# Fitting a nanobody to the surface of ModE

The nanobody in this design covered a patch of the molybdenum transport protein ModE where short helices, strands and loops meet, placing two tryptophans and an isoleucine among polar and charged side chains.

Target sequence: MQQHVDVLLADGKTRLKVALTAQSGERLGLEEGKEVLILLKAPWVGITQDATIARAADNQLSGTISHIERSAEQCEVLMALPDGQTLCATIPAADAATLKEGDDVIAWFNADSVIIATLC

Starting nanobody: DVQLVESGGGLVQAGGSLRLSCAASGFTSDSSGSYWGRQAPGKGREWVSDIGGYDDTKYYASSVKGRFTISRDNAKNTLYLQMNNLKPEDTALYYCVKLGFSPDGKAEIVWGQGTQVTVSS

Folding the sequences together gives this model.
């Protein structure tokens, strides 16, 4: 059974939609107000400059490309968020062909791609 | 292979209705968002409607609100656009877009090739 939670980021304004199993929520002791860590696997993060496309995703985060590491098949894109944190995405090289450091971009990802961890 | 295939377009008189379908295959998850766009001859692409993967929230461009209805059948991996009270200005190539994951696990934005809708006056 799937449980849906909203996670408020440290900026106090950005909310992420998270889908996890009810068993996972119970094991983590999730309740309103509990502080958690958010983890995203780089291949599960998409990058776009088209806000209309991004709006269709479960989650969007805006930021600026701080670094691109290019290879023949794929690129690792590092994105600086307004709060100073860094998000990593691994995307096909063709999708990154027009991207460069300093570009404003939107990271998008599904609610079930978000990993929640607790501090112990 | 991830694919989106649109169908249901055609020629219709003003005031008529059409139902567009977008069949998705090759994706590993249905939780990603989807949308319909359109492109009239000689014009740029226009967003029409989207539906969220998370909570079925639906949005519409002001030019189609009240006339078009987006829906989704997750069991069939199919996105729909019910278009009522069609107007000549609705004439366009209609295409769907899906944000999802390919079988190799990568996040992808996939575009359909589109289905033509022509509304005669």
């Amino acid at each position: 059974m799937q449980q849906h939670v909203d996670v408020l980021l440290a900026d106090g304004k950005t909310r992420l939609k998270v889908a996890l199993t009810a068993q996972s929520g119970e094991r983590l002791g999730l309740e309103e107000g509990k502080e958690v860590l958010i983890l995203l696997k780089a291949p599960w993060v998409g990058i776009t400059q088209d806000a209309t496309i991004a709006r269709a995703a479960d989650n969007q985060l805006s930021g600026t490309i701080s670094h691109i590491e290019r290879s023949a098949e794929q690129c690792e894109v590092l994105m600086a968020l307004p709060d100073g944190q860094t998000l990593c995405a691994t995307i096909p090289a063709a999708d990154a062909a027009t991207l460069k450091e300093g570009d404003d971009v939107i990271a998008w990802f599904n609610a079930d791609s978000v990993i929640i961890a607790t501090l112990c | 292979d991830v694919q989106l295939v649109e169908s249901g377009g055609g020629l219709v008189q003003a005031g008529g209705s059409l139902r567009l379908s977008c069949a998705a295959s090759g994706f590993t998850s249905d939780s990603s968002g989807s949308y319909w766009g359109r492109q009239a001859p000689g014009k740029g692409r226009e967003w029409v409607s989207d539906i969220g993967g998370y909570d079925d929230t639906k949005y519409y461009a002001s030019s189609v609100k009240g006339r078009f209805t987006i829906s989704r059948d997750n069991a069939k991996n199919t996105l729909y656009l019910q278009m009522n009270n069609l107007k000549p200005e609705d004439t366009a190539l209609y295409y769907c877009v899906k944000l999802g994951f390919s079988p190799d696990g990568k996040a992808e934005i996939v575009w359909g090739q589109g289905t033509q809708v022509t509304v005669s006056s």

Every structure and outcome described here was computed, and none was measured in a laboratory. Residues are numbered sequentially along each chain, without an antibody numbering scheme. Each nanobody variant was made from, and compared with, the baseline, meaning the best design up to that point.

## CDR1 and CDR3 beside the target's helices

The first mutation was glycine 33 to tryptophan in CDR1, where the glycine had only grazed target Ala56. With it introduced, predicted affinity fell, and the starting design remained the baseline. The variant could not be placed reliably on the target, perhaps because the large indole ring had too little room.

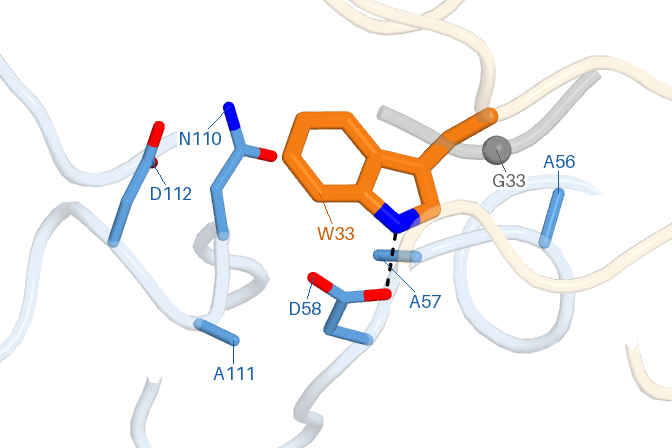
Glycine 33 to tryptophan near target Ala56, Ala57 and Asp58, with the old residue gray, the new one orange and target residues blue. Here and below, any dashes link polar atoms that lie close in one sampled model; only those that persist from model to model count as bonds in the text.

Two CDR3 mutations came together: phenylalanine 101 to proline and glutamate 108 to serine. The phenylalanine had rested against target Trp44 and Asn110, while the glutamate had brushed target Trp108. The pair was predicted to render the binder stickier and became the baseline. Neither new residue made much contact. Binder Lys106 traded its hydrogen bond to target Gln74 for packing against Pro43, and binder Ser31 and Tyr54 each lost a contact. Proline may have favored a useful loop shape, but the mutations' effects could not be separated.

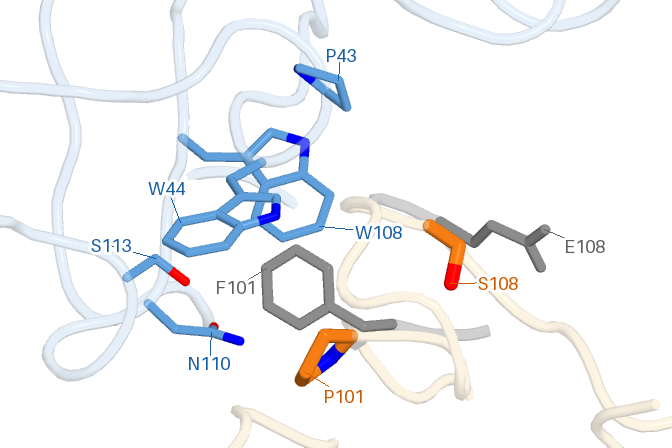
Phenylalanine 101 to proline and glutamate 108 to serine, near target Trp44, Trp108 and Asn110.

## CDR2 against target His4 and Asp58

Tyrosine 54 to isoleucine replaced a CDR2 ring that lay against target His4, Lys17 and Ala111, while its backbone hydrogen-bonded to Asp58. The predicted outcome was essentially no change in affinity, so tyrosine stayed. Isoleucine kept the backbone bond and packed against target His4, Asp58 and Ala111, suggesting that a nonpolar side chain could serve here without being aromatic.

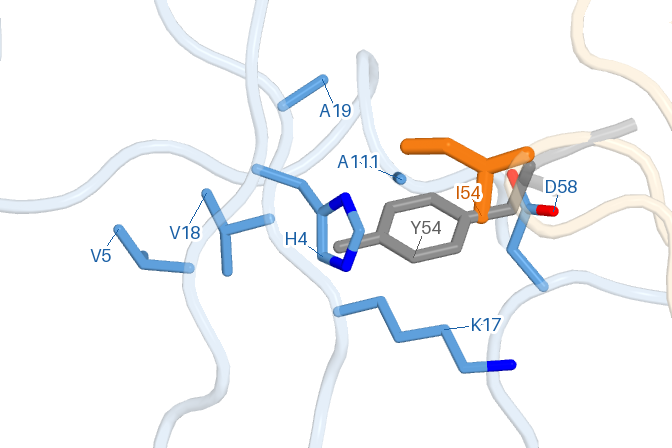
Tyrosine 54 to isoleucine, near target His4, Asp58 and Ala111.

Tyrosine 54 to serine put a small polar group in place of the same ring. Modelled binding worsened, and the baseline stood. Serine kept the backbone bond and added a hydrogen bond to target Asp58, but packed only against His4. Binder Asp55 gained a salt bridge to target Lys17, while binder Tyr35 lost its packing against target Thr52. The new polar contacts apparently did not repay the lost packing.

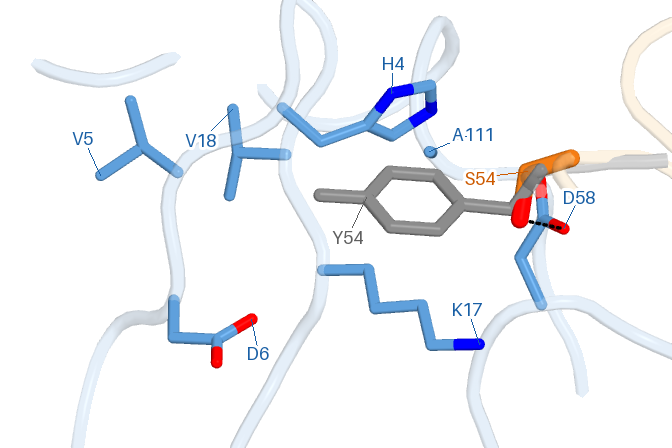
Tyrosine 54 to serine, near target His4, Lys17 and Asp58.

## Across the three binding loops

Serine 29 to arginine in CDR1 was combined with alanine 107 to phenylalanine in CDR3. The serine had skimmed target Asp112; the alanine had nestled against target Val45 and Trp108, sharing a backbone hydrogen bond with Pro43. Predicted binding strength seemed far lower than for the baseline, and both mutations were discarded. No dependable complex emerged. A ring at the closely fitted position 107 could have caused crowding, although the arginine may also have contributed.

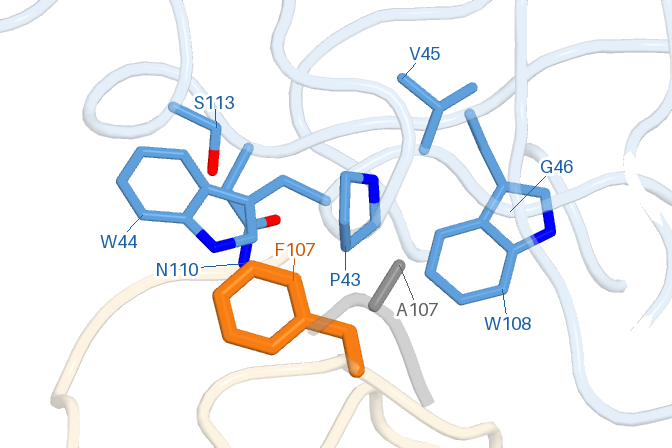
Alanine 107 to phenylalanine, near target Pro43, Val45 and Trp108.

Tyrosine 54 to asparagine again removed the ring lying against target His4, Lys17 and Ala111. The binder was expected to hold the target less tightly, so tyrosine was retained. Like serine, asparagine packed only against His4 and hydrogen-bonded to Asp58, and the salt bridge from binder Asp55 appeared. The backbone bond was lost, as was binder Tyr35's packing against target Ile53. Reduced nonpolar contact was again a likely cause.

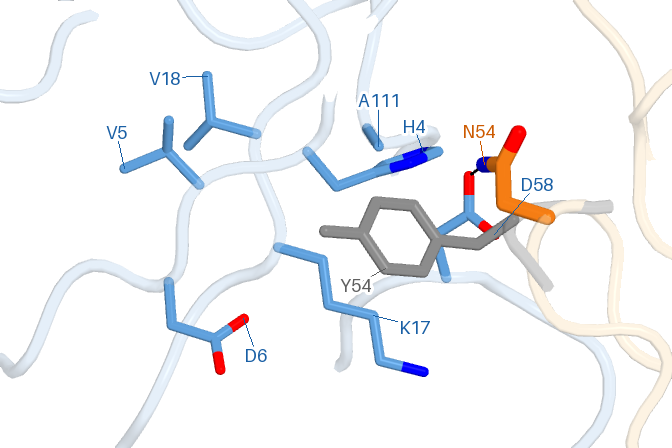
Tyrosine 54 to asparagine, near target His4, Lys17 and Asp58.

Tyrosine 54 to asparagine was then joined by leucine 99 to asparagine and serine 108 to methionine. In CDR3, the leucine had lain against target Ile53, Ala56, Ala57 and Trp108, and the serine had scarcely reached that tryptophan. With all three introduced, computed affinity fell sharply, and none was kept. The binder's placement was uncertain. A polar amide facing this hydrophobic patch plausibly added to the cost already seen at position 54.

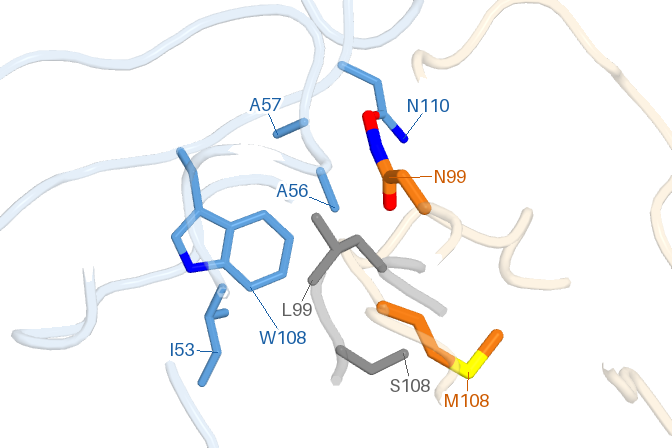
Leucine 99 to asparagine and serine 108 to methionine, near target Ile53, Ala56 and Trp108.

Another variant altered consecutive CDR3 residues: alanine 107 to leucine, serine 108 to glutamate and isoleucine 109 to tyrosine. All had touched target Trp108, the serine only lightly, and the isoleucine had also met target Ile53. The set rendered the modelled binder much less sticky and was dropped. No trustworthy arrangement was found. Enlarging two packed side chains may have kept the loop from seating.

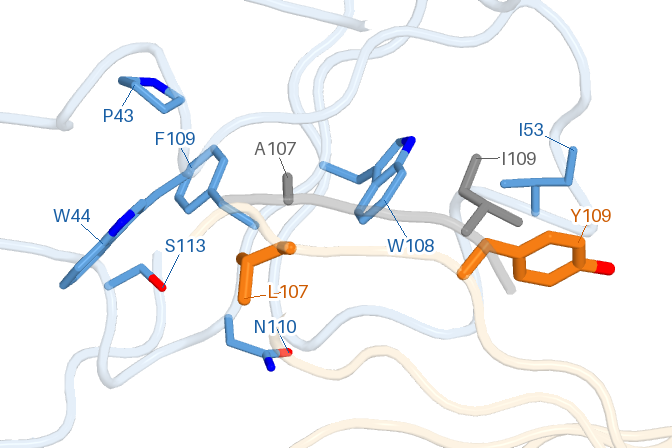
Alanine 107 to leucine and isoleucine 109 to tyrosine, near target Pro43, Ile53 and Trp108.

Serine 31 to alanine and serine 32 to glutamate in CDR1 accompanied glycine 100 to isoleucine in CDR3. Between them, the old residues had made glancing contact with target Asp58, Trp108, Asn110 and Asp112. The prediction was a large loss of affinity, leaving the baseline unchanged. With no reliable complex, the cause was unclear; added negative charge near the target's aspartates and bulk in place of glycine were both candidates.

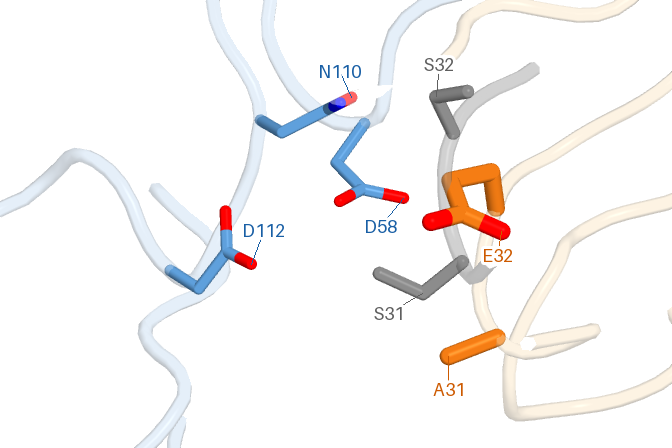
Serine 31 to alanine and serine 32 to glutamate, near target Asp58, Asn110 and Asp112.

Lysine 106 to glutamine was paired with isoleucine 109 to tyrosine. The lysine had leaned on target Pro43, and the isoleucine on target Ile53 and Trp108. Computed binding worsened greatly, and the pair was set aside. Again the binder had no well-defined placement. Both variants containing Tyr109 had fared badly, suggesting that its ring fitted poorly, though it was never tested alone.

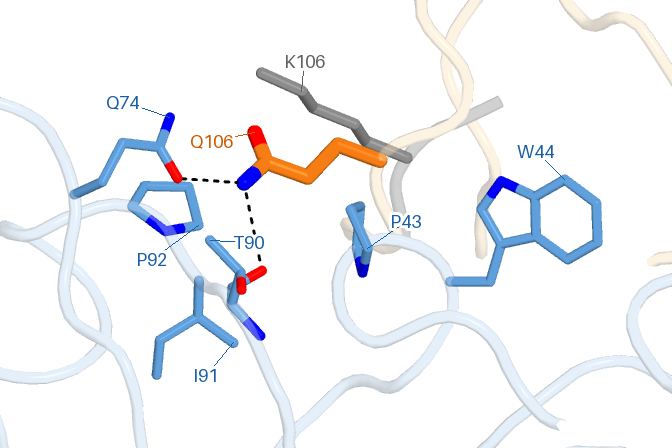
Lysine 106 to glutamine, near target Pro43, Gln74 and Pro92.

## The target's Asp58 loop and Trp44 helix

Glycine 33 to proline revisited the CDR1 residue that grazed target Ala56. Predicted binding strength was higher than for the baseline, and proline was carried forward. Its ring packed against target Ala56, Ala57 and Asp58. Compact proline probably filled a space too small for tryptophan, and it may also have stiffened the loop.

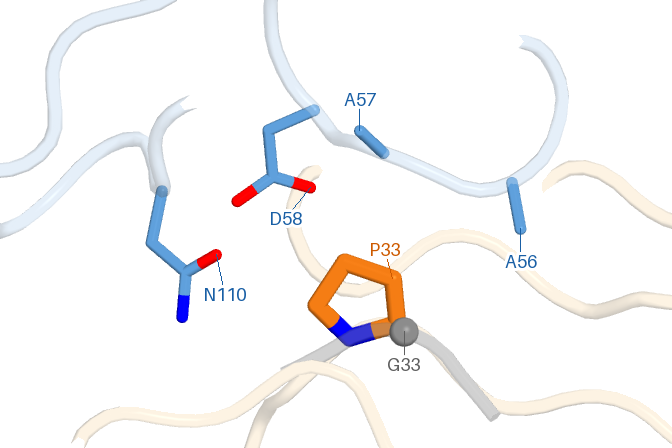
Glycine 33 to proline, near target Ala56, Ala57 and Asp58.

Alanine 107 to methionine lengthened a side chain that now sat against target Trp44, Val45 and Trp108. This was expected to leave the binder holding less tightly, and alanine stayed. Methionine preserved the backbone bond to target Pro43 and touched both tryptophans, but exchanged Val45 for Asn110. A methyl group apparently suited this recess better than a long, flexible chain.

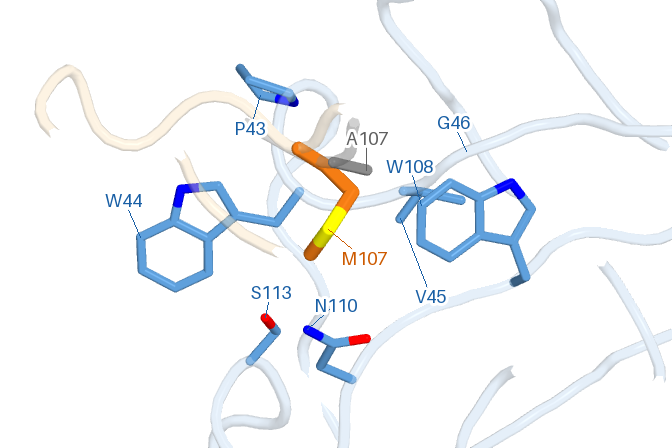
Alanine 107 to methionine, near target Trp44, Val45 and Trp108.

Threonine 57 to serine, proline 101 to leucine and lysine 106 to arginine were made together. The CDR2 threonine had lacked any consistent contact, the proline had brushed target Asn110, and the lysine had rested on target Pro43. With these introduced, predicted affinity rose, and all three entered the baseline. Binder Ser57 also lacked a steady partner, but Leu101 packed against target Trp44. Binder Arg106 lay against target Pro92 and hydrogen-bonded to Gln74 and the Thr90 backbone. Leucine's nonpolar surface, arginine's hydrogen bonds or both could explain the gain.

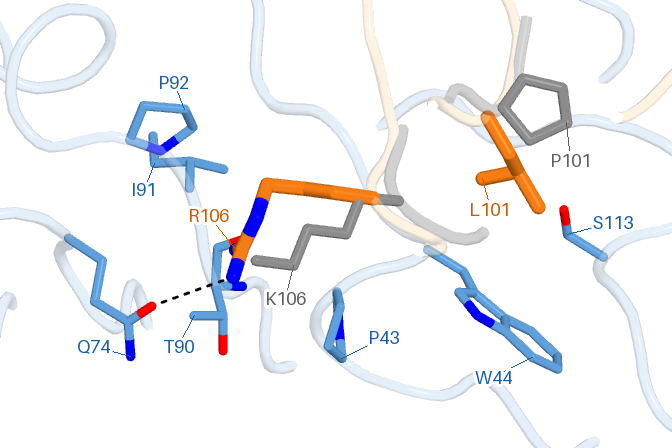
Lysine 106 to arginine and proline 101 to leucine, near target Trp44, Gln74, Thr90 and Pro92.

Leucine 101 to tryptophan and alanine 107 to tyrosine enlarged two residues that touched target Trp44. They rendered the binder far less sticky in the prediction and were not kept. Binder Trp101 still met that tryptophan, but Tyr107 lost the packing against target Val45 and the backbone bond to Pro43. Binder Tyr35 also parted from target Ile53. Crowding at position 107 would fit the methionine result, although Trp101 could share responsibility.

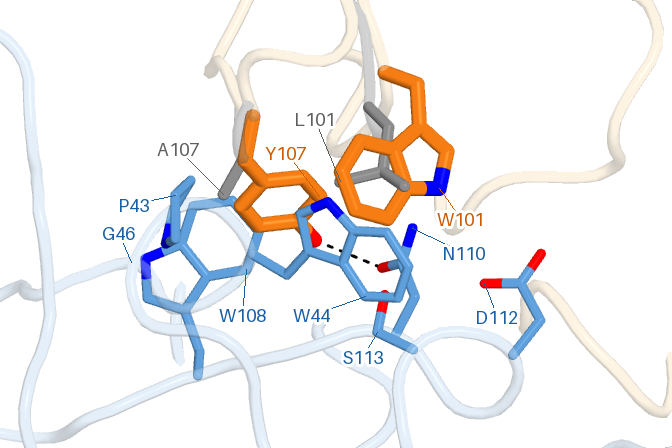
Alanine 107 to tyrosine and leucine 101 to tryptophan, near target Pro43, Trp44 and Trp108.

## From target Asp58 to the Ile53 helix

Proline 33 to asparagine was combined with tyrosine 54 to asparagine. The proline had packed against target Ala57 and Asp58; the tyrosine, besides its usual packing, now hydrogen-bonded to target His4, Asp6 and Asp58. Modelled binding worsened, and the baseline was retained. Binder Asn33 hydrogen-bonded to target Asp58 and the Ala56 backbone, while binder Asn54 kept only its packing against target His4. Once more, new polar contacts seemed a poor exchange for close-fitting rings.

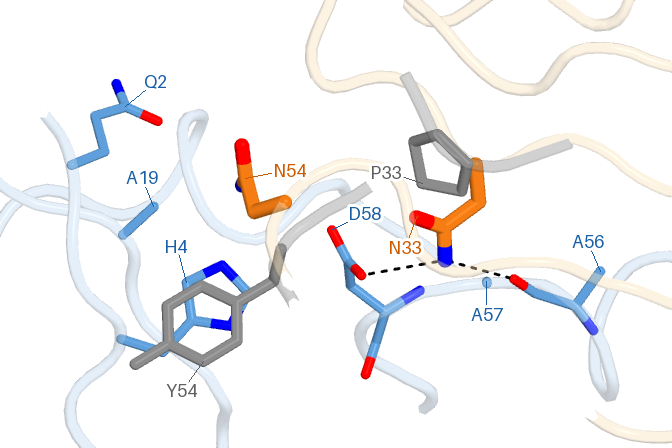
Tyrosine 54 to asparagine and proline 33 to asparagine near target His4, Ala56 and Asp58, with the old binder superimposed on the new pose.

Glycine 53 to aspartate came with leucine 99 to isoleucine. The CDR2 glycine's backbone had bonded to target Asp58, and the leucine had covered target Ile53, Ala56, Ala57 and Trp108. The predicted outcome was a loss of affinity, so neither was adopted. Binder Asp53 lost the bond and brought a like charge close to target Asp58, binder Ile99 no longer reached target Ile53, and binder Pro33 lost its packing. Repulsion and poorer fit were both plausible causes.

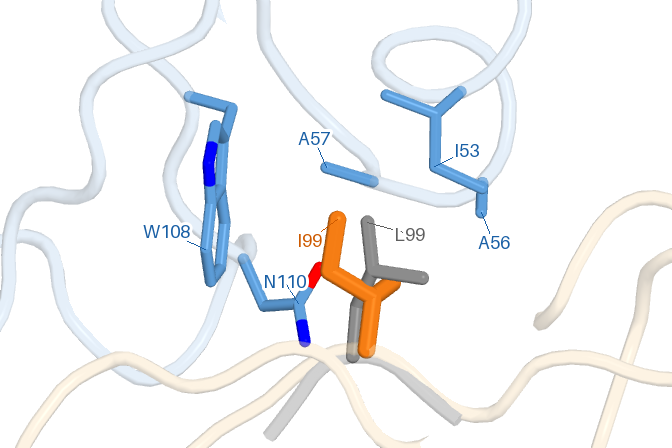
Leucine 99 to isoleucine, near target Ile53, Ala56, Ala57 and Trp108.

Glycine 52 to lysine in CDR2 was paired with isoleucine 109 to proline. The glycine had barely reached target Asp58, while the isoleucine had rested on target Ile53 and Trp108. Computed binding improved, and the pair joined the baseline. Binder Lys52 hydrogen-bonded to the backbone of target Arg55, Ala56 and Ala57, plausibly capping the helix end with its positive charge. Binder Pro109 kept the isoleucine's partners, and neighboring Ser108 gained contacts with target Pro92 and Asp95. Together these changes apparently outweighed a lost salt bridge between binder Asp50 and target Arg55.

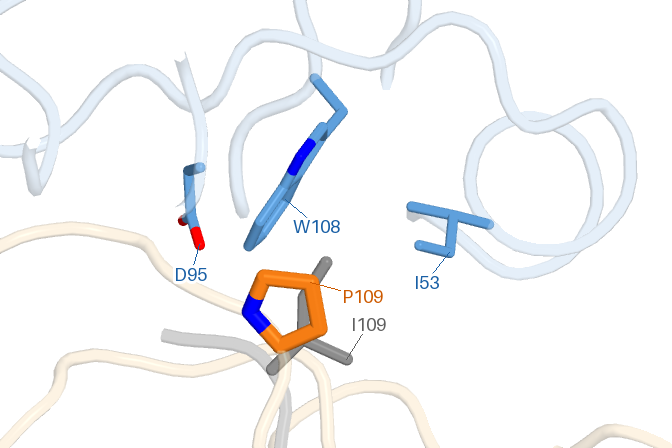
Isoleucine 109 to proline, near target Ile53, Asp95 and Trp108.

## The interface as a whole

That variant was the best overall and was predicted to bind far better than the starting nanobody. It differed from the start at Pro33, Lys52, Ser57, Leu101, Arg106, Ser108 and Pro109.

Final nanobody: DVQLVESGGGLVQAGGSLRLSCAASGFTSDSSPSYWGRQAPGKGREWVSDIKGYDDSKYYASSVKGRFTISRDNAKNTLYLQMNNLKPEDTALYYCVKLGLSPDGRASPVWGQGTQVTVSS

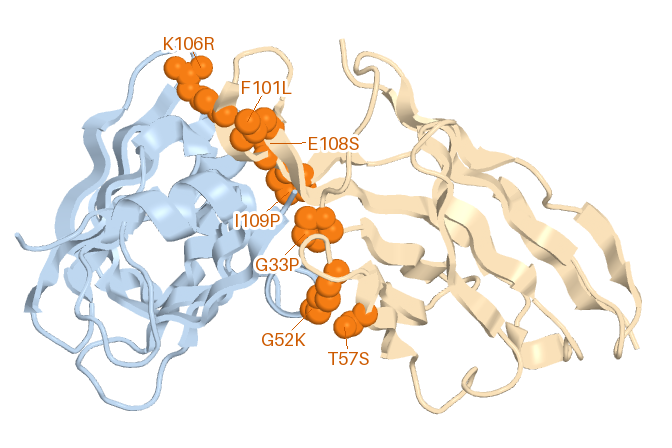
The final complex, with the target pale blue, the binder pale orange and side chains that differ from the start as orange spheres.

The predictions favored a core of modestly sized nonpolar side chains. Binder Leu99 and Pro109 covered target Ile53 and Trp108, binder Leu101 met target Trp44, and the small binder Ala107 fitted against target Val45 while bonding to the Pro43 backbone. Binder Tyr35 and Trp47, never varied, flanked the target's Ile53 helix. Near target Asp58, the preferred binder residues were proline at 33 and tyrosine or isoleucine at 54.

Around this core, the favored designs used binder Lys52 to reach the target's backbone, Arg106 to reach target Gln74, and binder Ser108 to reach target Asp95, although each arrived with other mutations. The predictions disfavored tryptophan at binder position 33, bulk at 107 and small polar residues at 54. Combined mutations also cautioned, less conclusively, against tyrosine at 109, a polar residue at 99 and acidic side chains near the target's aspartates.